# A Nanobody Interface on the Deoxycytidylate Deaminase of *Agrilus planipennis*

Target, probable deoxycytidylate deaminase (possibly one domain of it): MTTARRGSFDVDVHFMGVASLASKQSRDPVTQVGACIVKNNVILGIGYNRMPRNCSHFPWGKNEKDPLKNKHSYVCHAEMIAICNKNSADVKDSTMYVTLFPCNECAKLIVENGIKEVVYQSYKDKPSTDASKLIFDAAGVKYR

Starting binder, a nanobody (VHH): EVQLVESGGGLVQAGGSLRLSCVASGISIEDSFLAWYRQPPGNERDWVATIIGDDSVYADSVKGRFTVSRDNAKNTLYLQMNSLEPEDTATYYCWDLNNKIWGQGTLVTVSS

A model of the two together, with the target as the first chain:
């Protein structure tokens, strides 16, 4: 196949592919999420949901009555990991590709880091997703 | 100090093969997120491939022809390029996400 030029849709497929690849690294037995931040065609961040560094032994249980046995007390989301890398990068005006639409907490991080656009693959219909949309709309972050 | 050094470029006839190397120092390539990019003459740098863990993803233009791999013992990332086309002519760079550094690049020229 021969193409005259690369369109924006082709770029989205490529970098969503990178985000999907990253999600395969997640040890979460239920939900594996990947994220990839791109600016000017350069990958600036890659993340997947995981325990913090040196905390790999922490529990992956959910629906636990004791919050200290619940993964949600510890797990870092893919978006957070992608934004937080060891050598900081300026992600202002970048695009985040993420396999699952960001939760409200990650939406805050996305806005505060100046990310201008979020491209997602899937979403879950829940109040946190609705809050994320309100946050993005108010902040001028595009999502598609 | 972190360095990436690409090698293996050269002149090759269309349909031929080349294997590029990116030797890293100052980092463990096993723990790094690495990508290959290329810059055709007079154009901007384009993403080619990314490897994460044991899995890789490729730009559509090179899928099926290029294979990325690494040798952790030699701390080296490879790009095997088969069925080369004139459009593959470019300077090829490896990119280390963790440290935000580029290698010097290695020139690949594919003649028709």
């Amino acid at each position: 196949m021969t193409t005259a030029r690369r369109g924006s849709f082709d770029v989205d497929v490529h970098f969503m592919g990178v985000a999907s690849l990253a999600s395969k690294q997640s040890r979460d037995p239920v939900t594996q999420v990947g994220a990839c931040i791109v600016k000017n065609n350069v990958i600036l961040g890659i993340g997947y949901n995981r325990m913090p560094r040196n905390c790999s032994h922490f529990p992956w249980g959910k629906n636990e009555k004791d919050p200290l046995k619940n993964k949600h007390s510890y797990v870092c989301h893919a978006e957070m990991i992608a934004i937080c890398n060891k050598n900081s990068a300026d992600v202002k005006d970048s695009t985040m590709y993420v396999t699952l639409f960001p939760c409200n907490e990650c939406a805050k991080l996305i806005v505060e880091n100046g990310i201008k656009e979020v491209v997602y693959q899937s979403y879950k219909d829940k109040p946190s997703t609705d809050a994320s949309k309100l946050i993005f709309d108010a902040a001028g972050v595009k999502y598609r | 100090e972190v360095q990436l050094v690409e090698s293996g470029g050269g002149l090759v006839q269309a349909g031929g093969s080349l294997r590029l190397s990116c030797v890293a120092s100052g980092i463990s390539i096993e723990d790094s997120f690495l990508a290959w990019y290329r810059q055709p003459p007079g154009n901007e740098r384009d993403w080619v491939a990314t490897i994460i863990g044991d899995d890789s993803v490729y730009a559509d233009s090179v899928k099926g022809r290029f294979t990325v791999s690494r040798d952790n013992a030699k701390n080296t990332l490879y790009l095997q390029m088969n069925s080369l086309e004139p459009e593959d002519t470019a300077t090829y760079y490896c990119w280390d996400l963790n440290n935000k550094i580029w290698g010097q690049g290695t020139l690949v020229t594919v003649s028709s």

Residues were numbered sequentially along each chain as shown, not by an antibody scheme. All structures and binding outcomes reported here were computed; none was measured.

## The site

The modelled site on the target combined two helical stretches (His14 to Gln25, and Asn85 with Lys86) with the strand Val42 to Ile46 and nearby loop residues Asn41, Asn87 and Ala89. Much of it was nonpolar, but Lys24, Gln25, the asparagines and the exposed strand backbone offered polar partners.

In the starting binder, CDR2 lay over the first helix: Thr50 touched Val18, Ile52 reached Leu21, Ala22, Gln25 and Ile46, Asp55 touched Leu21, and Val57 covered Gly17, Val18 and Leu21. Framework Trp47 packed against His14, Phe15 and Val18. CDR3 followed the strand, with Trp95 on Val42, Leu97 across Ile43 to Ile46, and Lys100 on Leu44 and Ala89. Framework Tyr37 and Trp102 also met Val42, and CDR1 contributed Phe33 against Ile46.

## CDR3 along the strand

The first variant carried proline in place of Leu97. The leucine sat near the middle of CDR3 and packed against the target's Ile43, Leu44, Gly45 and Ile46. Predicted binding was stronger, and the variant became the incumbent. Pro97 kept only Ile43 and Ile46, while the neighboring Asn98 side chain gained a hydrogen bond to the backbone of Ile46. Proline restricts the backbone, which may have helped the loop hold a suitable shape.

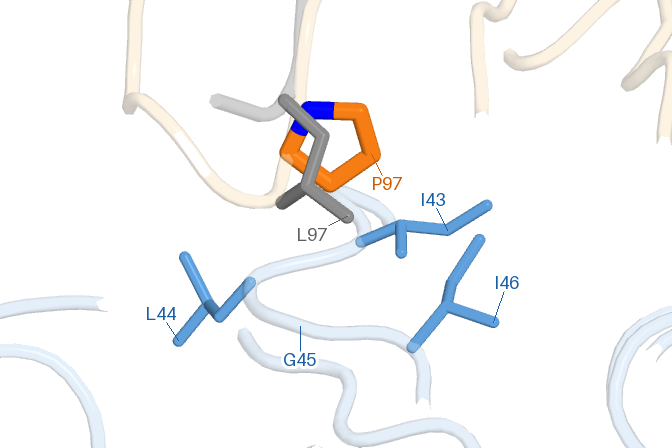
Proline in place of Leu97, with target residues Ile43, Leu44, Gly45 and Ile46; the old side chain is gray, the new one orange and the target blue. Throughout, dashed lines are the polar contacts of just the one model drawn; the description keeps to bonds found in a majority of the models.

The next variant had phenylalanine in place of Pro97, where the proline touched Ile43 and Ile46. It was a far poorer predicted binder, and the incumbent stood. No reliable placement was modelled for Phe97, so its contacts could not be read. The size of the aromatic ring is a possible cause.

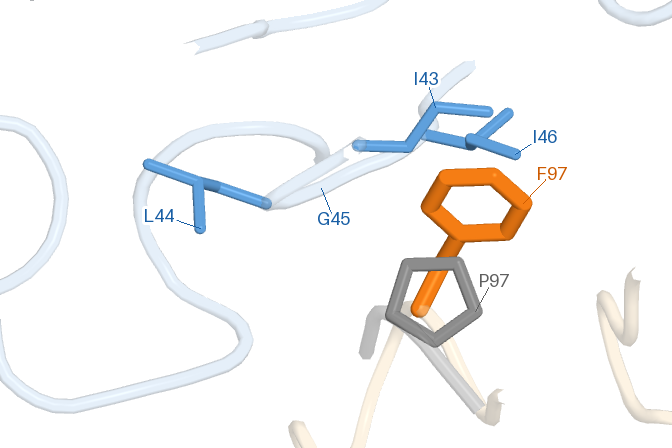
Phenylalanine in place of Pro97, laid onto the earlier design's pose, with target residues Ile43, Leu44, Gly45 and Ile46.

## CDR2 over the helix, and the CDR3 tip

Two CDR2 swaps came together next: aspartate in place of Thr50, which packed against Val18, and asparagine in place of Asp55, which packed against Leu21. The pair was predicted to be strongly deleterious, and the incumbent was kept. Neither new side chain could be placed with confidence. A negative charge beside nonpolar Val18 may have been unfavorable, but the two effects were not separated.

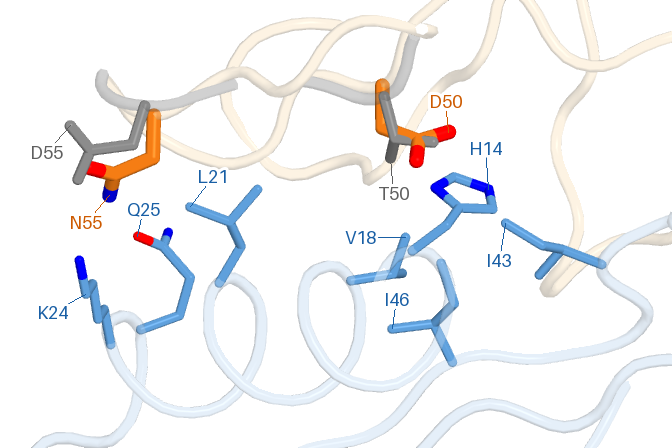
Aspartate in place of Thr50 and asparagine in place of Asp55, with target residues including Val18, Leu21 and Lys24.

In CDR3, leucine then took the place of Asn98, whose side chain hydrogen-bonded to Asn85 and to the backbone of Ile46. By the score, this variant was far inferior, and the incumbent remained. Leu98 packed against Asn85 and Lys86 but, being nonpolar, could not replace the lost hydrogen bonds, a likely reason for the drop. Elsewhere, a salt bridge between the binder's Asp46 and the target's Arg6 disappeared, while the backbone of Asp60 gained a hydrogen bond to His14.

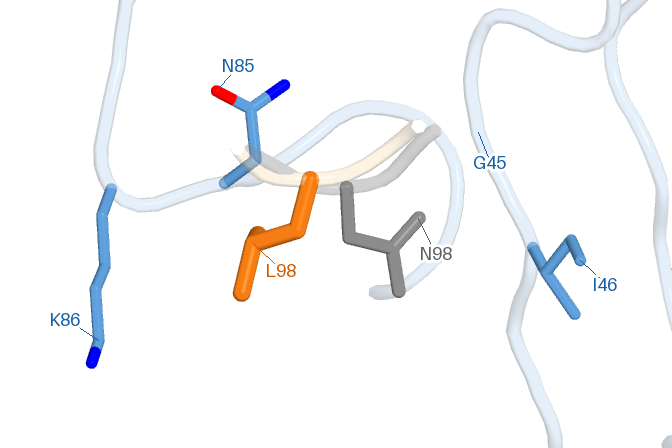
Leucine in place of Asn98, with target residues Gly45, Ile46, Asn85 and Lys86.

Another paired variant put alanine in place of Gly53, a CDR2 residue only just within reach of Gln25, and leucine in place of Pro97, which touched Ile43 and Ile46. Predicted binding was much weaker, and neither swap was retained. Ala53 made no more of Gln25 than glycine had. Leu97 reached Leu44, Gly45 and Ile46 but lost Ile43, and Asn98 lost its bond to the backbone of Ile46. The first variant had already favored proline over leucine, so Leu97 probably contributed; the share due to Ala53 is unknown.

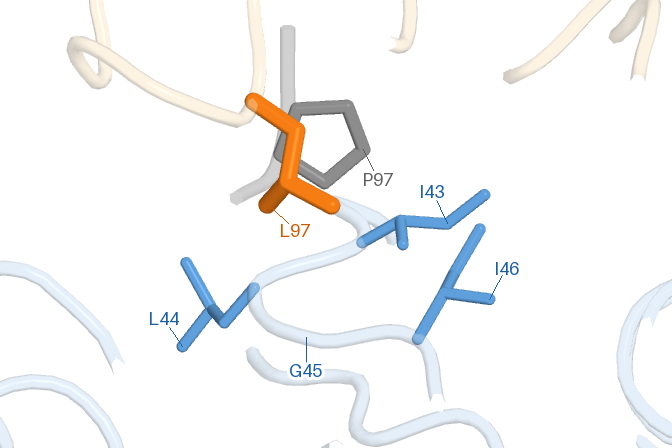
Leucine in place of Pro97, with target residues Ile43, Leu44, Gly45 and Ile46.

## Aromatic residues of CDR1 and CDR3

The following variant paired tyrosine in place of Phe33, which packed against Ile46 and Tyr48, with arginine in place of Trp95. The tryptophan packed against Val42 and Ile43, and its side chain hydrogen-bonded to the backbone of Ile43. The combination was predicted to be severely deleterious, leaving the incumbent unchanged. Tyr33 kept Ile46 but not Tyr48, and Arg95 had only marginal contact with the strand. Tyr37 and Lys100 also lost backbone hydrogen bonds, despite a new salt bridge from Asp55 to Lys24. Losing a large aromatic surface at position 95 is a plausible cause, though the swaps were not tested apart.

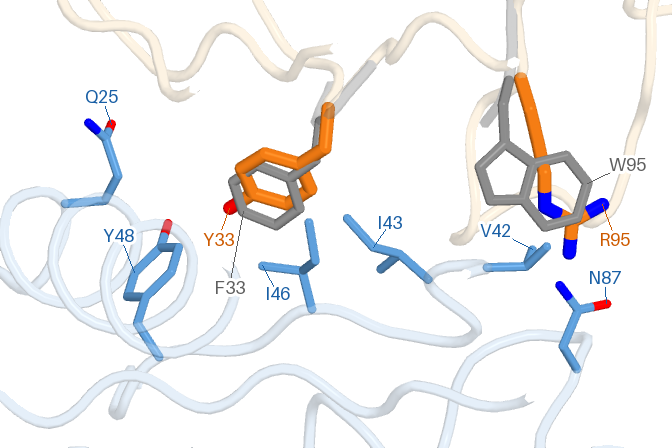
Tyrosine in place of Phe33 and arginine in place of Trp95, with target residues including Val42, Ile43, Ile46 and Tyr48.

## The outer edge of CDR2

Tryptophan was next modelled in place of Asp55, which rested against Leu21. The result was a far poorer predicted binder, so Asp55 stayed. Trp55 touched both Leu21 and Lys24, more than the aspartate had, while the salt bridge from Asp46 to Arg6 was lost. The local contacts do not explain the size of the fall.

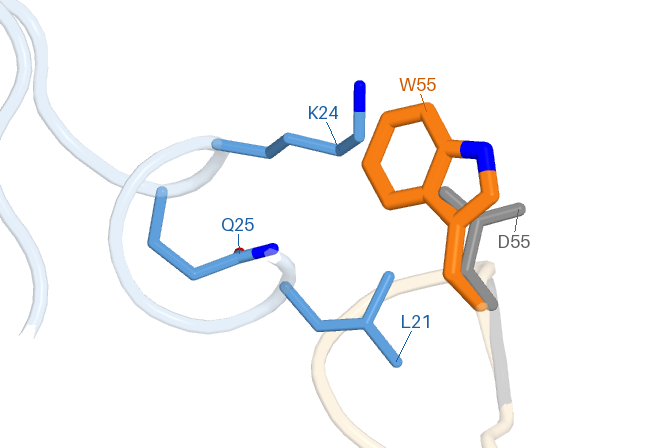
Tryptophan in place of Asp55, with target residues Leu21, Lys24 and Gln25.

At the neighboring turn, valine was placed where Gly53 had been, a position with slight contact to Gln25. This swap proved far inferior by the score and was dropped. Val53 did pack against Gln25, but Ile52 lost Ile46, and the Asp46 salt bridge to Arg6 went as well. The added bulk may have disturbed the better-buried Ile52.

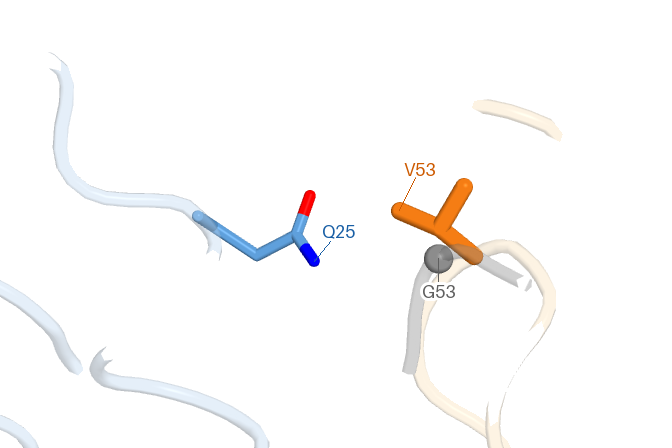
Valine in place of Gly53, with target residue Gln25.

## The CDR3 lysine and its neighbors

Valine in place of Lys100 came next. The lysine packed against Leu44 and its side chain hydrogen-bonded to that residue's backbone. Predicted binding was far weaker, and Lys100 was kept. Val100 had no dependable modelled position; its side chain cannot form a hydrogen bond, which fits the loss.

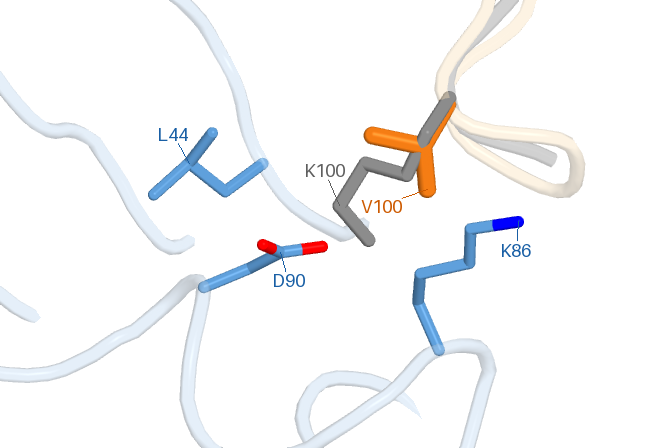
Valine in place of Lys100, laid onto the earlier design's pose, with target residues Leu44, Lys86 and Asp90.

A further pair introduced aspartate twice: in place of Ser56, at the fringe of Leu21, and in place of Pro97, against Ile43 and Ile46. It was predicted to be highly deleterious, and the incumbent held. Neither aspartate was placed reliably. A charge facing two isoleucines is a likely problem at position 97, but the variant does not show how much each swap mattered.

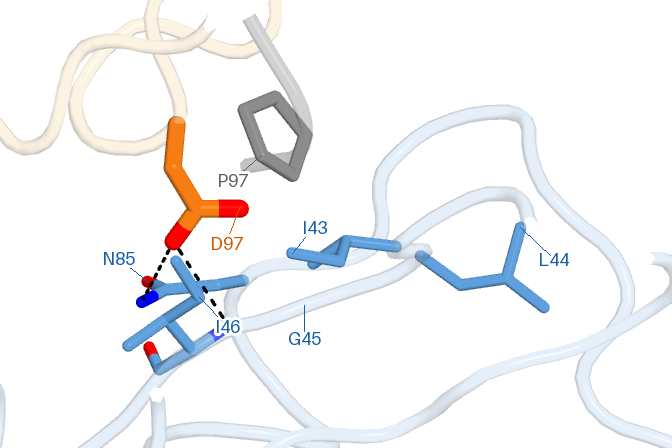
Aspartate in place of Pro97, with target residues Ile43, Leu44, Gly45, Ile46 and Asn85.

## The CDR2 core and CDR1

Leucine was then tried in place of Ile52, which packed against Val18, Leu21, Ala22, Gln25 and Ile46. The variant was inferior by the score, though not by as wide a margin as those before it, and Ile52 stayed. Leu52 retained only Gln25, while Phe33 gained Ala22. Since the two side chains are alike in size and polarity, the difference in their branching probably mattered.

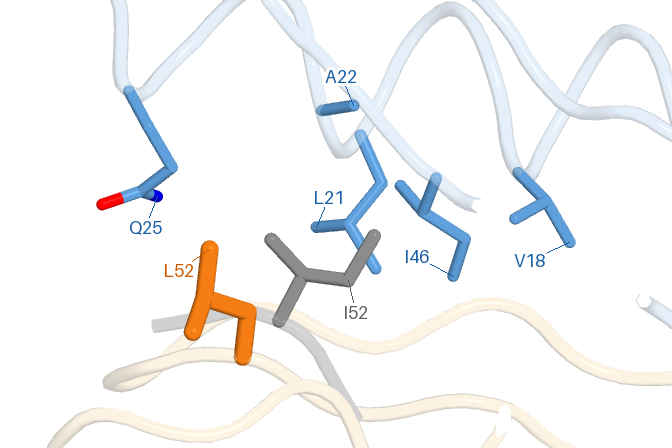
Leucine in place of Ile52, with target residues Val18, Leu21, Ala22, Gln25 and Ile46.

The next variant joined serine in place of Phe33, which packed against Ile46 and Tyr48, to lysine in place of Asp55, which packed against Leu21. Together they were predicted to be beneficial, and both entered the new incumbent. Ser33 made little more than passing contact with Ile46, and Lys55 still covered Leu21. Tyr37 gained Asn41 and the Asp60 backbone bonded to His14, but the Asp46 salt bridge and the Asn98 bond to Ile46 were lost. These mixed changes give no clear reason for the gain, nor do they show which swap supplied it.

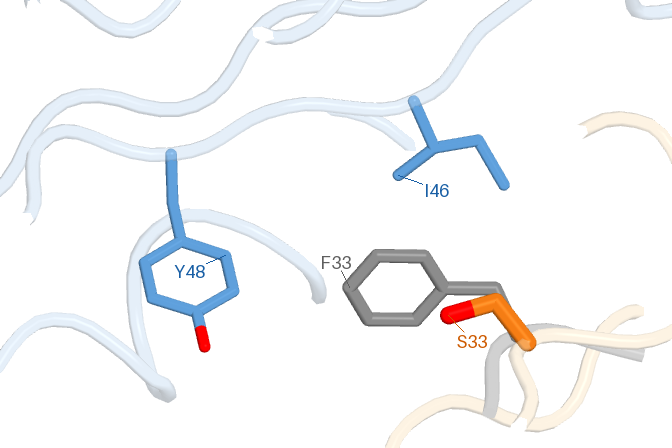
Serine in place of Phe33, with target residues Ile46 and Tyr48.

## Position 97 on the new background

With Ser33 and Lys55 present, Pro97 touched only Ile43. Asparagine was modelled in its place. The swap gave a much poorer predicted binder, and proline remained. Asn97 could not be positioned with confidence; its polar side chain may suit the nonpolar strand residues badly.

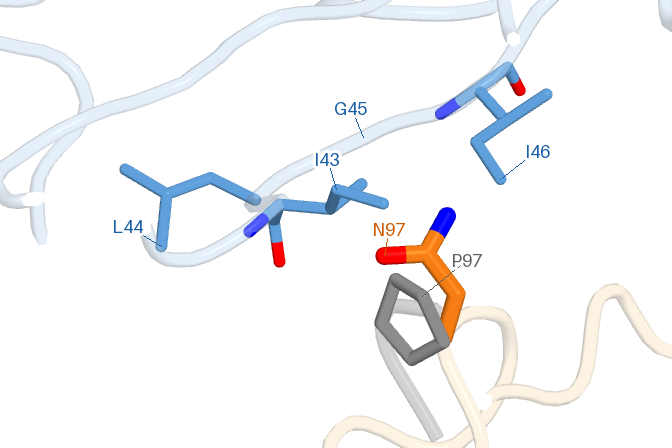
Asparagine in place of Pro97, laid onto the earlier design's pose, with target residues Ile43, Leu44, Gly45 and Ile46.

Isoleucine was also modelled in place of Pro97, again starting from contact with Ile43 alone. This variant was superior by the score and became the incumbent. Ile97 packed against both Ile43 and Ile46. Lys55 gained contact with Lys24, the Asn98 backbone bonded to Asn87, and the Lys100 side chain bonded to the backbone of Asn85. A nonpolar side chain stiffer than leucine may suit this spot.

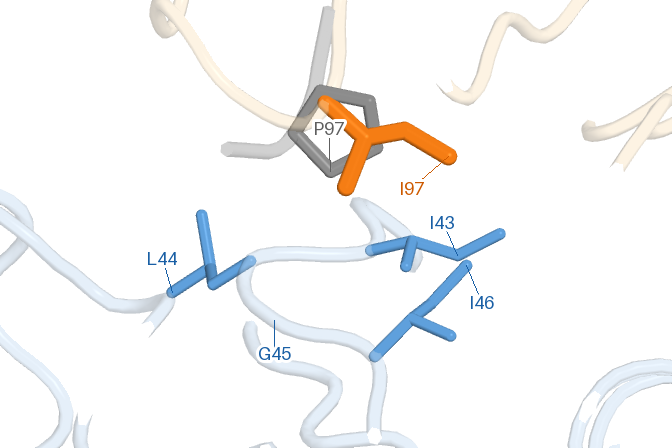
Isoleucine in place of Pro97, with target residues Ile43, Leu44, Gly45 and Ile46.

## The inner side of CDR2

Two more CDR2 swaps were combined: arginine in place of Thr50, which packed against Val18, and valine in place of Ile52, which packed against Leu21, Ala22, Gln25 and Ile46 and made a backbone hydrogen bond to Gln25. Predicted binding was far weaker, and the incumbent was retained. Neither residue had a trustworthy modelled position. Arginine's size and charge may clash with a small nonpolar contact, but valine's part was not isolated.

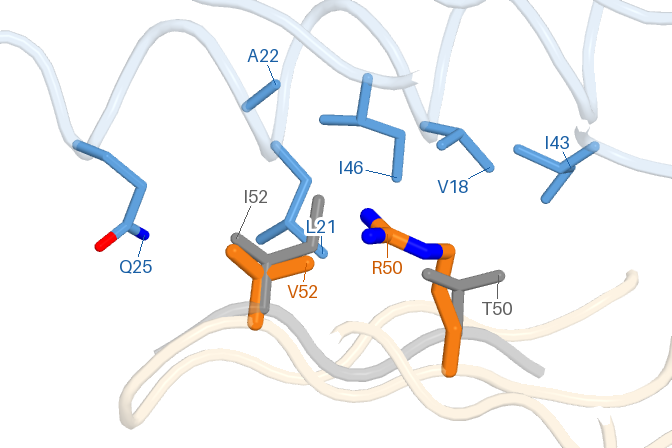
Arginine in place of Thr50 and valine in place of Ile52, laid onto the earlier design's pose, with target residues including Val18, Leu21, Ala22, Gln25 and Ile46.

## The final design and what this target wants

The best design overall carried serine, lysine and isoleucine in place of Phe33, Asp55 and Leu97, and was predicted to bind far more strongly than the starting binder.

Final design: EVQLVESGGGLVQAGGSLRLSCVASGISIEDSSLAWYRQPPGNERDWVATIIGDKSVYADSVKGRFTVSRDNAKNTLYLQMNSLEPEDTATYYCWDINNKIWGQGTLVTVSS

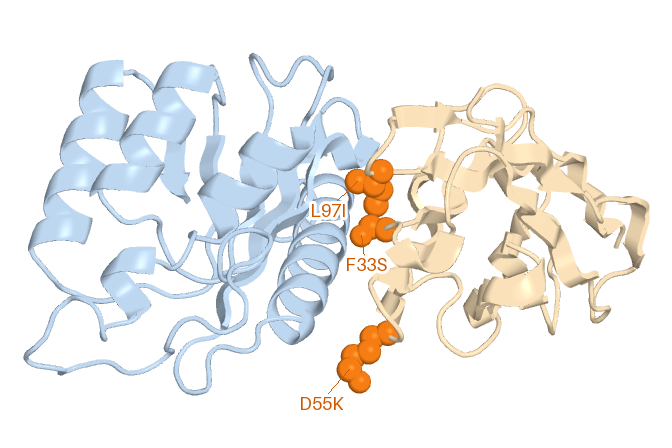
The whole final complex, with the target pale blue, the binder pale orange and the side chains that differ from the start shown as orange spheres.

The predictions favor a nonpolar CDR2 core against the first helix, with isoleucine at position 52; leucine there was worse, and valine was tested only beside arginine at position 50. At position 50 they favor small, uncharged threonine, since both pairs that put a charge there failed. Glycine suits position 53: valine alone was much worse, and alanine fell short in a pair. Position 55 accepted lysine alongside Ser33, but not tryptophan.

Along the strand, position 97 favors a compact, conformationally restricted nonpolar residue, isoleucine or proline, over phenylalanine or asparagine; leucine and aspartate also appear unsuitable, though part of that evidence comes from pairs. Asn98 and Lys100 are best kept for their hydrogen bonds, and Trp95 probably for its aromatic surface. Tyr37, Trp47, Val57 and Trp102 also line the modelled interface, but they were never varied, so their importance is inferred from contacts alone.

Added contact was not a reliable guide: Trp55 and Val53 both touched more of the target and were predicted to be much worse.